# A nanobody meets a loop and a helix of nucleoside 2-deoxyribosyltransferase

How does one protein surface complement charged side chains, exposed backbone and hydrocarbon all at once? Our site, on a nucleoside 2-deoxyribosyltransferase from Pseudomonadota, mixes all three along a loop and an adjoining helix. Covering them displaces water, and every polar group that loses its water needs a new partner.

All structures here are computed, and each verdict on binding is a prediction from a modelled interface, not a measurement.

Our target: MKTVYLAGPEVFLPDAIAVGAAKKDICARHGLTGLFPLDNVLDLAGLSPPEAGRAIFRANIALMRAADMVIANLTPFRGPGCDPGTAFEVGFMHALGKPVFAYANTALGHADRVAAFCGGTLERRADGRLIDREGLEVEDFGLIDNLMLDGAALDSGGFVSGPVDPTRRFTDLSLFMRCVEMAADAGQPR

Our starting nanobody: QVQLQESGGGLVQAGGSLRLSCAASGFTSNPAGQGWYRQAPGKEREFVAWIEEDGDTWYADSVKGRFTISRDNAKNTVYLQMNSLKPEDTAVYYCARIDVEDGYAVAYWGQGTQVTVSS

Structure prediction before any mutation:
Amino acid sequence: MKTVYLAGPEVFLPDAIAVGAAKKDICARHGLTGLFPLDNVLDLAGLSPPEAGRAIFRANIALMRAADMVIANLTPFRGPGCDPGTAFEVGFMHALGKPVFAYANTALGHADRVAAFCGGTLERRADGRLIDREGLEVEDFGLIDNLMLDGAALDSGGFVSGPVDPTRRFTDLSLFMRCVEMAADAGQPR
Amino acid sequence: QVQLQESGGGLVQAGGSLRLSCAASGFTSNPAGQGWYRQAPGKEREFVAWIEEDGDTWYADSVKGRFTISRDNAKNTVYLQMNSLKPEDTAVYYCARIDVEDGYAVAYWGQGTQVTVSS
Repeated sequence: MKTVYLAGPEVFLPDAIAVGAAKKDICARHGLTGLFPLDNVLDLAGLSPPEAGRAIFRANIALMRAADMVIANLTPFRGPGCDPGTAFEVGFMHALGKPVFAYANTALGHADRVAAFCGGTLERRADGRLIDREGLEVEDFGLIDNLMLDGAALDSGGFVSGPVDPTRRFTDLSLFMRCVEMAADAGQPR
Repeated sequence: QVQLQESGGGLVQAGGSLRLSCAASGFTSNPAGQGWYRQAPGKEREFVAWIEEDGDTWYADSVKGRFTISRDNAKNTVYLQMNSLKPEDTAVYYCARIDVEDGYAVAYWGQGTQVTVSS
């Protein structure tokens, strides 16, 4: 049975355990085993906060090395981009040669999210580049997120996005289910 | 029942060497990672050395160049060779192991072995 590392900001939600359980149930119904990081059994007693963080890091590395693939929730988190921990996990799995399946619960592409974050104040230069109010260039390749994340997913598992009810931005699992279906279909060796 | 058992601790003079062993028993899978932590009196437990399943090793800056982690998979044992010991290395040394078990990472700790470095 193929295993799937479940990356995403769900670990920060008040109902994180319930969302993780729902994700694992969806995986199980498609013949996959979901690996959710909050299910790890770690004894952090006696560790300083920085050392506790590093122990969690090592555990998540162990899960990713054991997993056959990753499904990453790249829904914008605390800004126009995805959770940086999830971005790291995508890069790590890509470097291991494992397929990356990604989803984002948003109708907006990367440049549009940056524009919304900056209050709609992007400037388009004559050379076609987009510039924010601080003079920083904004990527405008028609991609869902940063080109490194889109690239890792599009070159392997795939990347799906679309609008959801804003009150369920992190908890809507319809696009996650699409990723699970794609992962179950692609789980065969080449 | 799973168990991690440290051995090899003791009293040694500064500049001396010790080799710690951590024998694992009762485990049904290979470890995802293993290593050593230490705790001096009145201090929090701190990282010393780690070996990953692929053989990559990591060390705390305070021990780099003096300590070497290694393993013998046939004996299910991890070692810490401690050279050029200093009084600051005095601590209880704990073996640690991470397994991946049925969709979870699980950390296990040994009971600890005392290392005392006299000046």

Numbering runs sequentially along each chain, following no antibody scheme. We compare each variant with the parent sequence, the best design up to that point.

## CDR3 and CDR2 across the site

We begin with V100P+V106L. In CDR3, binder V100 rests against target A62, L63 and A66, while V106 touches target V41. The calculation strongly disfavors the pair and yields no reliable placement. Proline may distort the loop, or leucine may crowd it, but we cannot separate the two.

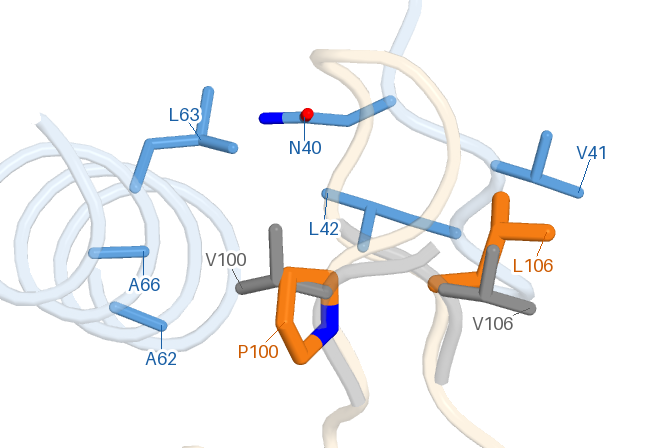
V100P+V106L laid onto the parent's pose near target N40, V41, L42, A62, L63 and A66, with old side chains gray, new ones orange and target residues blue. Only one of the repeated predictions is pictured each time, with dashes for its possible hydrogen bonds; the discussion ignores those that don't recur across predictions.

E52S+Y104A changes binder E52, which forms a salt bridge with target R65, and Y104, which lies against target D39. The modelled interaction gets much weaker. No dependable pose remains, and either truncation could be responsible.

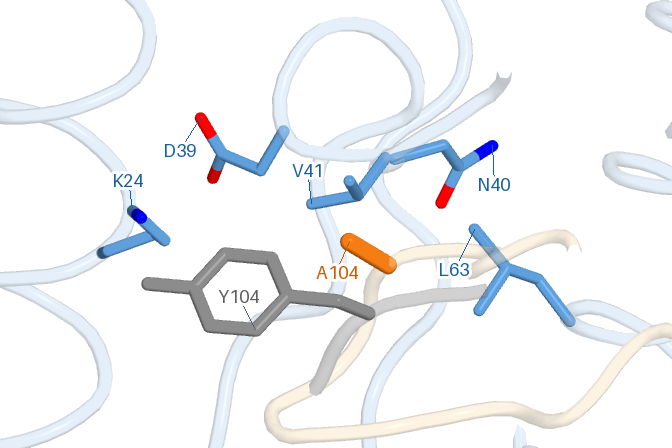
Y104A laid onto the parent's pose, near target K24, D39, N40, V41 and L63.

## The rim

N30K edits a CDR1 residue with no lasting target contact. The prediction is essentially unchanged. Lysine finds no steady partner either, which probably explains why, and N30 stays.

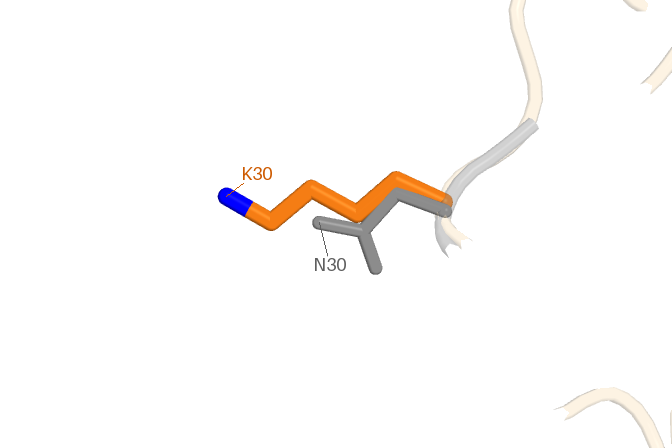
N30K, with no target residue close enough to draw.

D102R reverses a charge in CDR3, again at a position without a steady partner. In silico, it runs level with the parent sequence. Arginine also stays free of the target, presumably facing solvent, and D102 remains.

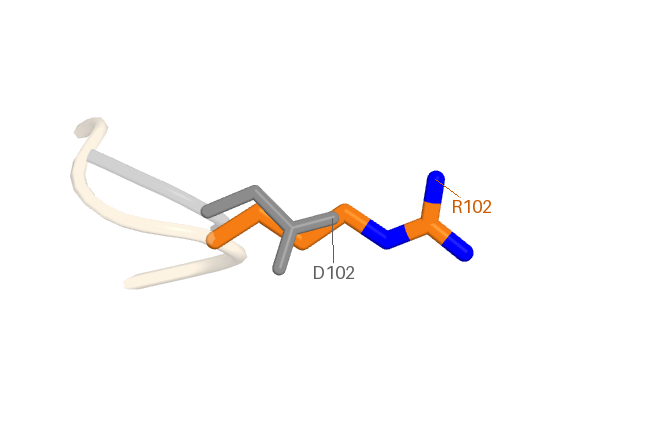
D102R, with no target residue within drawing range.

## Facing the target's arginines and its loop

W50E+D54N edits CDR2, where W50 lies against target R58 and binder D54 pairs with target R65. This variant underperforms in silico, and its pose is uncertain. Losing the ring, the salt bridge or both could account for that.

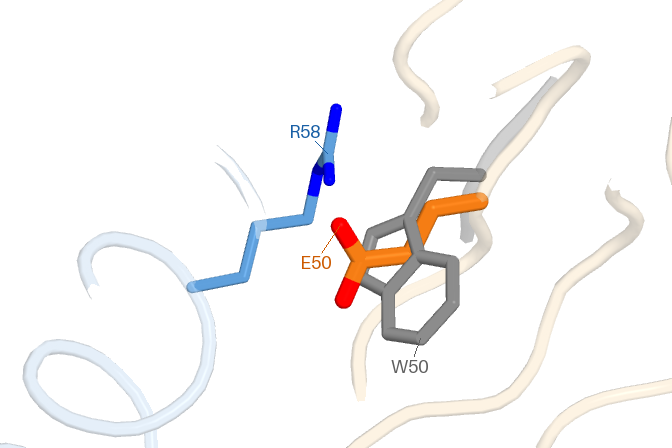
W50E beside target R58.

D54S+A105F changes that same salt-bridging aspartate together with binder A105, which touches target N40, A59 and L63 and hydrogen-bonds through its backbone to N40 and V41. The pair is heavily disfavored by the calculation. No convincing complex emerges; phenylalanine may be too large for so enclosed a spot, although its effect is not isolated.

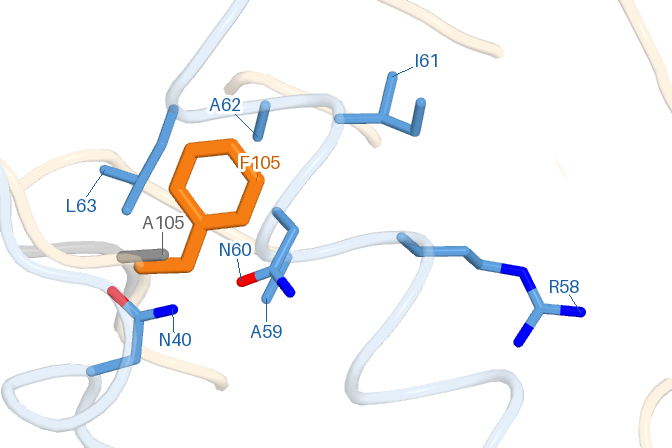
A105F laid onto the parent's pose, among target N40 and residues R58 through L63.

Y104R replaces the binder tyrosine beside target D39. The modelled interaction gets much stronger, and the edit enters the parent sequence. Arginine still lies against D39, while binder I98 loses touch with target A59. A positive charge plausibly suits this acidic neighbor, but no salt bridge appears, so the contacts leave the size of the gain unexplained.

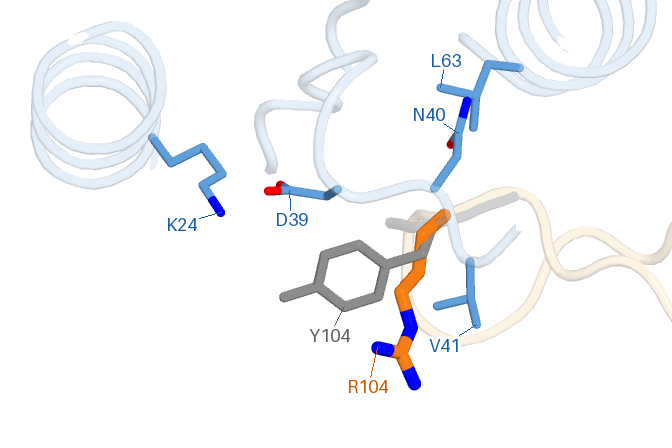
Y104R near target K24, D39, N40, V41 and L63.

## CDR2 along the helix

Consider W50Y+W58D. Binder W50 contacts target R58, whereas binder W58 has no steady partner. The calculation favors this variant, and both edits carry forward. Tyrosine preserves the contact with target R58, and the new aspartate forms a salt bridge with target R54. That ion pair is a likely contributor, though this comparison alone cannot divide the credit.

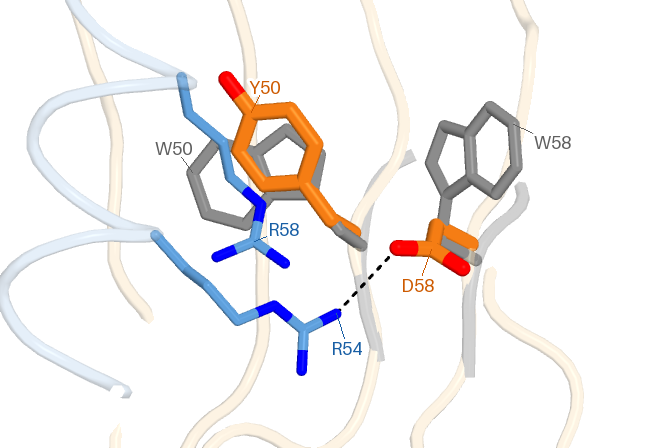
W50Y+W58D beside target R54 and R58.

D58G removes the binder side chain that pairs with target R54. The modelled interaction weakens. Glycine makes no lasting contact, supporting the inference that the salt bridge contributes in its own right.

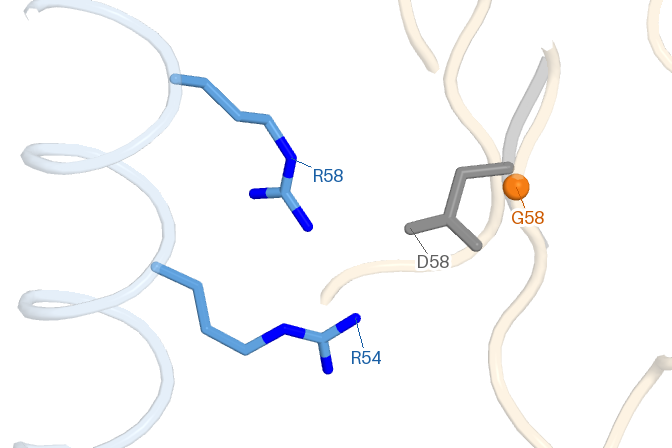
D58G near target R54 and R58.

E52Y puts a ring in place of the binder glutamate paired with target R65. It underperforms badly in silico. Tyrosine touches target I61, A62 and R65; binder D54 and D56 also settle against R65, and binder E44 gains a hydrogen bond to target S48. However, binder Y37 and Y50 lose their hold on target R58, and binder F47 leaves target R54. The added contacts apparently cannot repay those losses and the missing salt bridge.

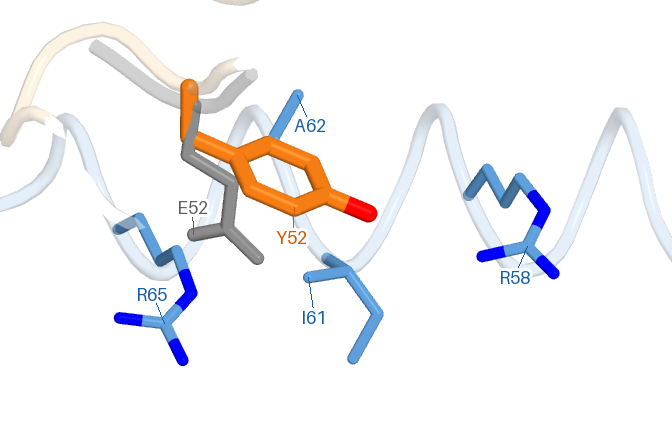
E52Y near target R58, I61, A62 and R65, with the old binder laid onto the new pose.

## CDR3 between loop and helix

V106T swaps a methyl for a hydroxyl on the binder residue touching target V41. The calculation disfavors it. Threonine keeps that contact, although binder F47 loses target R54. A polar group is probably a poorer neighbor for valine's hydrocarbon.

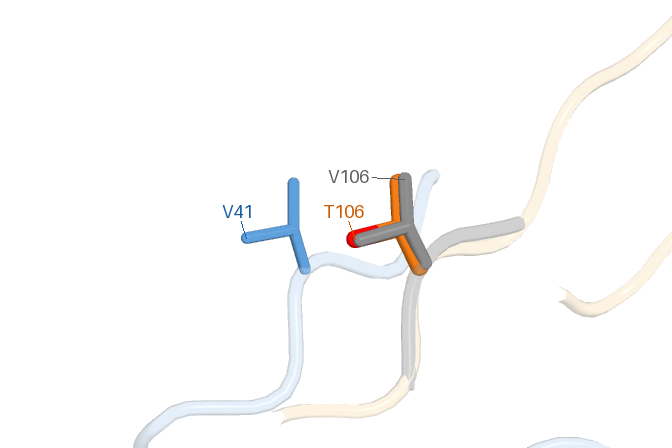
V106T beside target V41.

A105L enlarges the binder alanine that sits between target loop and helix, its backbone bonded to target N40 and V41. The modelled interaction becomes far weaker. The nanobody can no longer be placed reliably, suggesting that leucine lacks room.

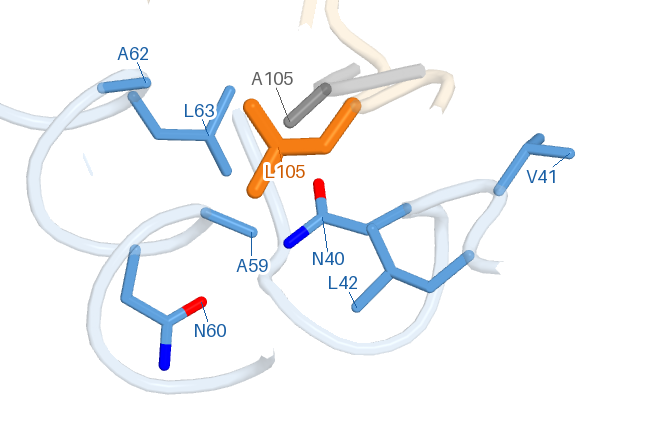
A105L laid onto the parent's pose, near target N40, V41, L42, A59, N60, A62 and L63.

A105E offers those same surroundings a charged side chain. It is strongly disfavored by the calculation, again without a trustworthy pose. Aromatic, aliphatic and acidic replacements all accompany large losses, so size is the simplest shared explanation.

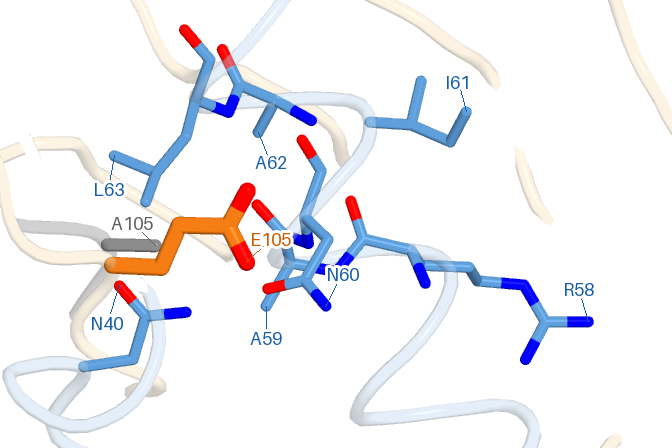
A105E laid onto the parent's pose, among target N40 and residues R58 through L63.

V100I adds a carbon where the binder meets target A62, L63 and A66. The prediction hardly moves, and the parent sequence keeps valine. Isoleucine reaches the same residues while binder A32 loses target A62, so this patch seems to tolerate the extra bulk without rewarding it.

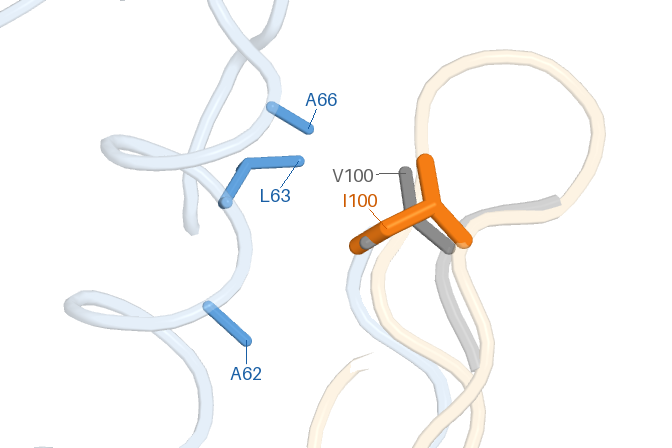
V100I against target A62, L63 and A66.

## Around target R58 and L42

Y50S removes the binder ring lying against target R58. In silico, the variant underperforms by a wide margin, and its placement is unresolved. Tryptophan and tyrosine both maintain this contact, while the serine and glutamate variants give no clear pose. Arginine probably prefers an aromatic face here.

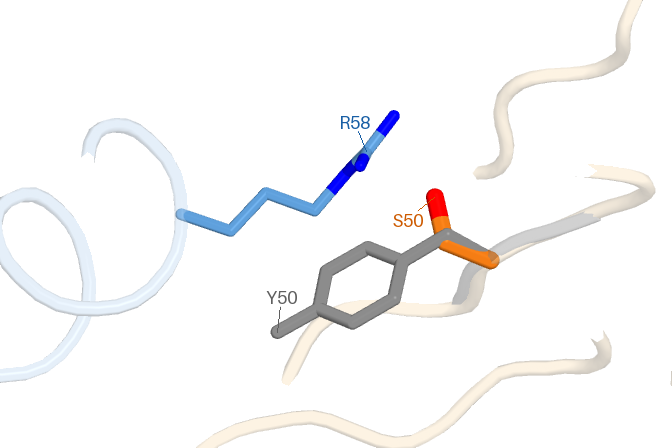
Y50S laid onto the parent's pose, beside target R58.

A107L enlarges a binder alanine that touches target L42 and shares a backbone hydrogen bond with target V41. This variant outperforms in silico and becomes the parent sequence. Both contacts persist, and leucine probably covers more of L42's nonpolar surface. Notice that the same substitution has opposite effects at binder positions 105 and 107.

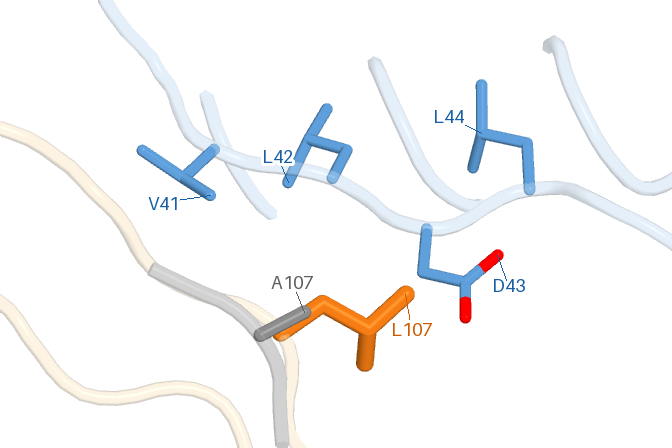
A107L beside target V41, L42, D43 and L44.

Y50W+I98W changes two binder residues that both touch target R58. The modelled interaction gets much weaker, so neither edit is kept. Both tryptophans contact that arginine, W98 also reaches target L42, A55 and A59, and binder A105 regains target L63. These contacts do not explain the loss. Crowding at position 98 is plausible, since earlier designs accommodate W50, but neither edit is tested alone.

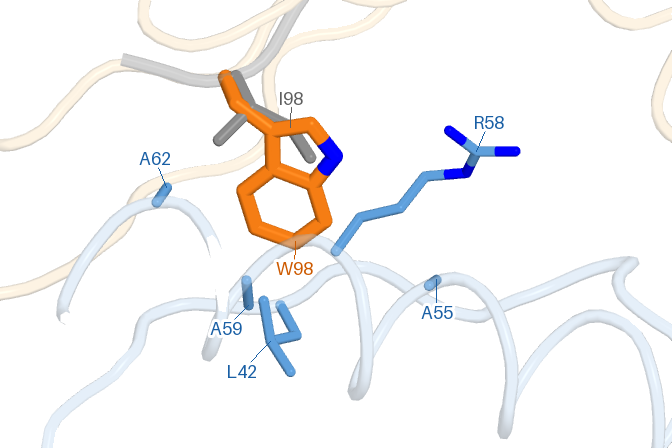
I98W among target L42, A55, R58, A59 and A62.

## The whole interface

The best design of the series carries W50Y+W58D+Y104R+A107L, and its predicted interaction is far stronger than that of the start, with a confidently modelled interface.

Its sequence: QVQLQESGGGLVQAGGSLRLSCAASGFTSNPAGQGWYRQAPGKEREFVAYIEEDGDTDYADSVKGRFTISRDNAKNTVYLQMNSLKPEDTAVYYCARIDVEDGRAVLYWGQGTQVTVSS

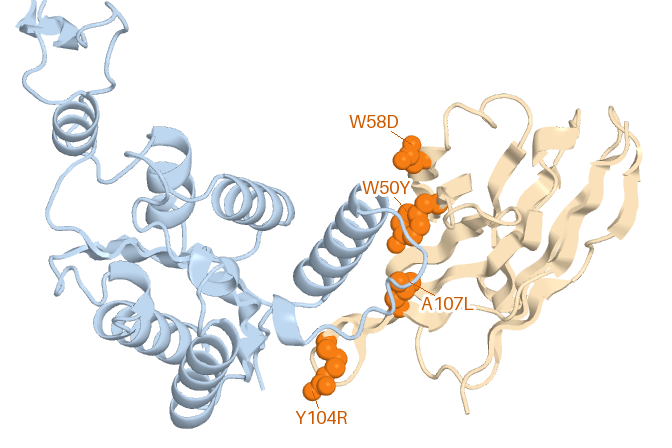
The final complex, with target pale blue, binder pale orange and side chains that differ from the start as orange spheres.

So what does this target want? Along its loop, the predictions favor backbone pairing: binder A105 and L107 with target V41, and binder R45 with target G46, supported by a hydrogen bond from binder W109 to the backbone of target D43. In the binder's CDR3, they favor arginine at 104 beside target D39, a tiny alanine at 105, nonpolar valine at 106 and leucine at 107.

Along the helix, they favor valine or isoleucine at binder position 100 and a partner for each arginine. Target R54 pairs with binder D58. Target R58 meets an aromatic ring at binder position 50, along with binder Y37, F47 and I98. Target R65 pairs with binder D54; glutamate is also preferred to tyrosine at binder position 52, although its salt bridge is absent from the final model.

The predictions argue against enlarging binder position 105, putting a hydroxyl at 106, or stripping the ring from 50 or the acid from 58. Proline at 100 and tryptophan at 98 are suspect too, though only from paired edits. Above all, they favor side chains that fit their surroundings over those that simply touch more of the target.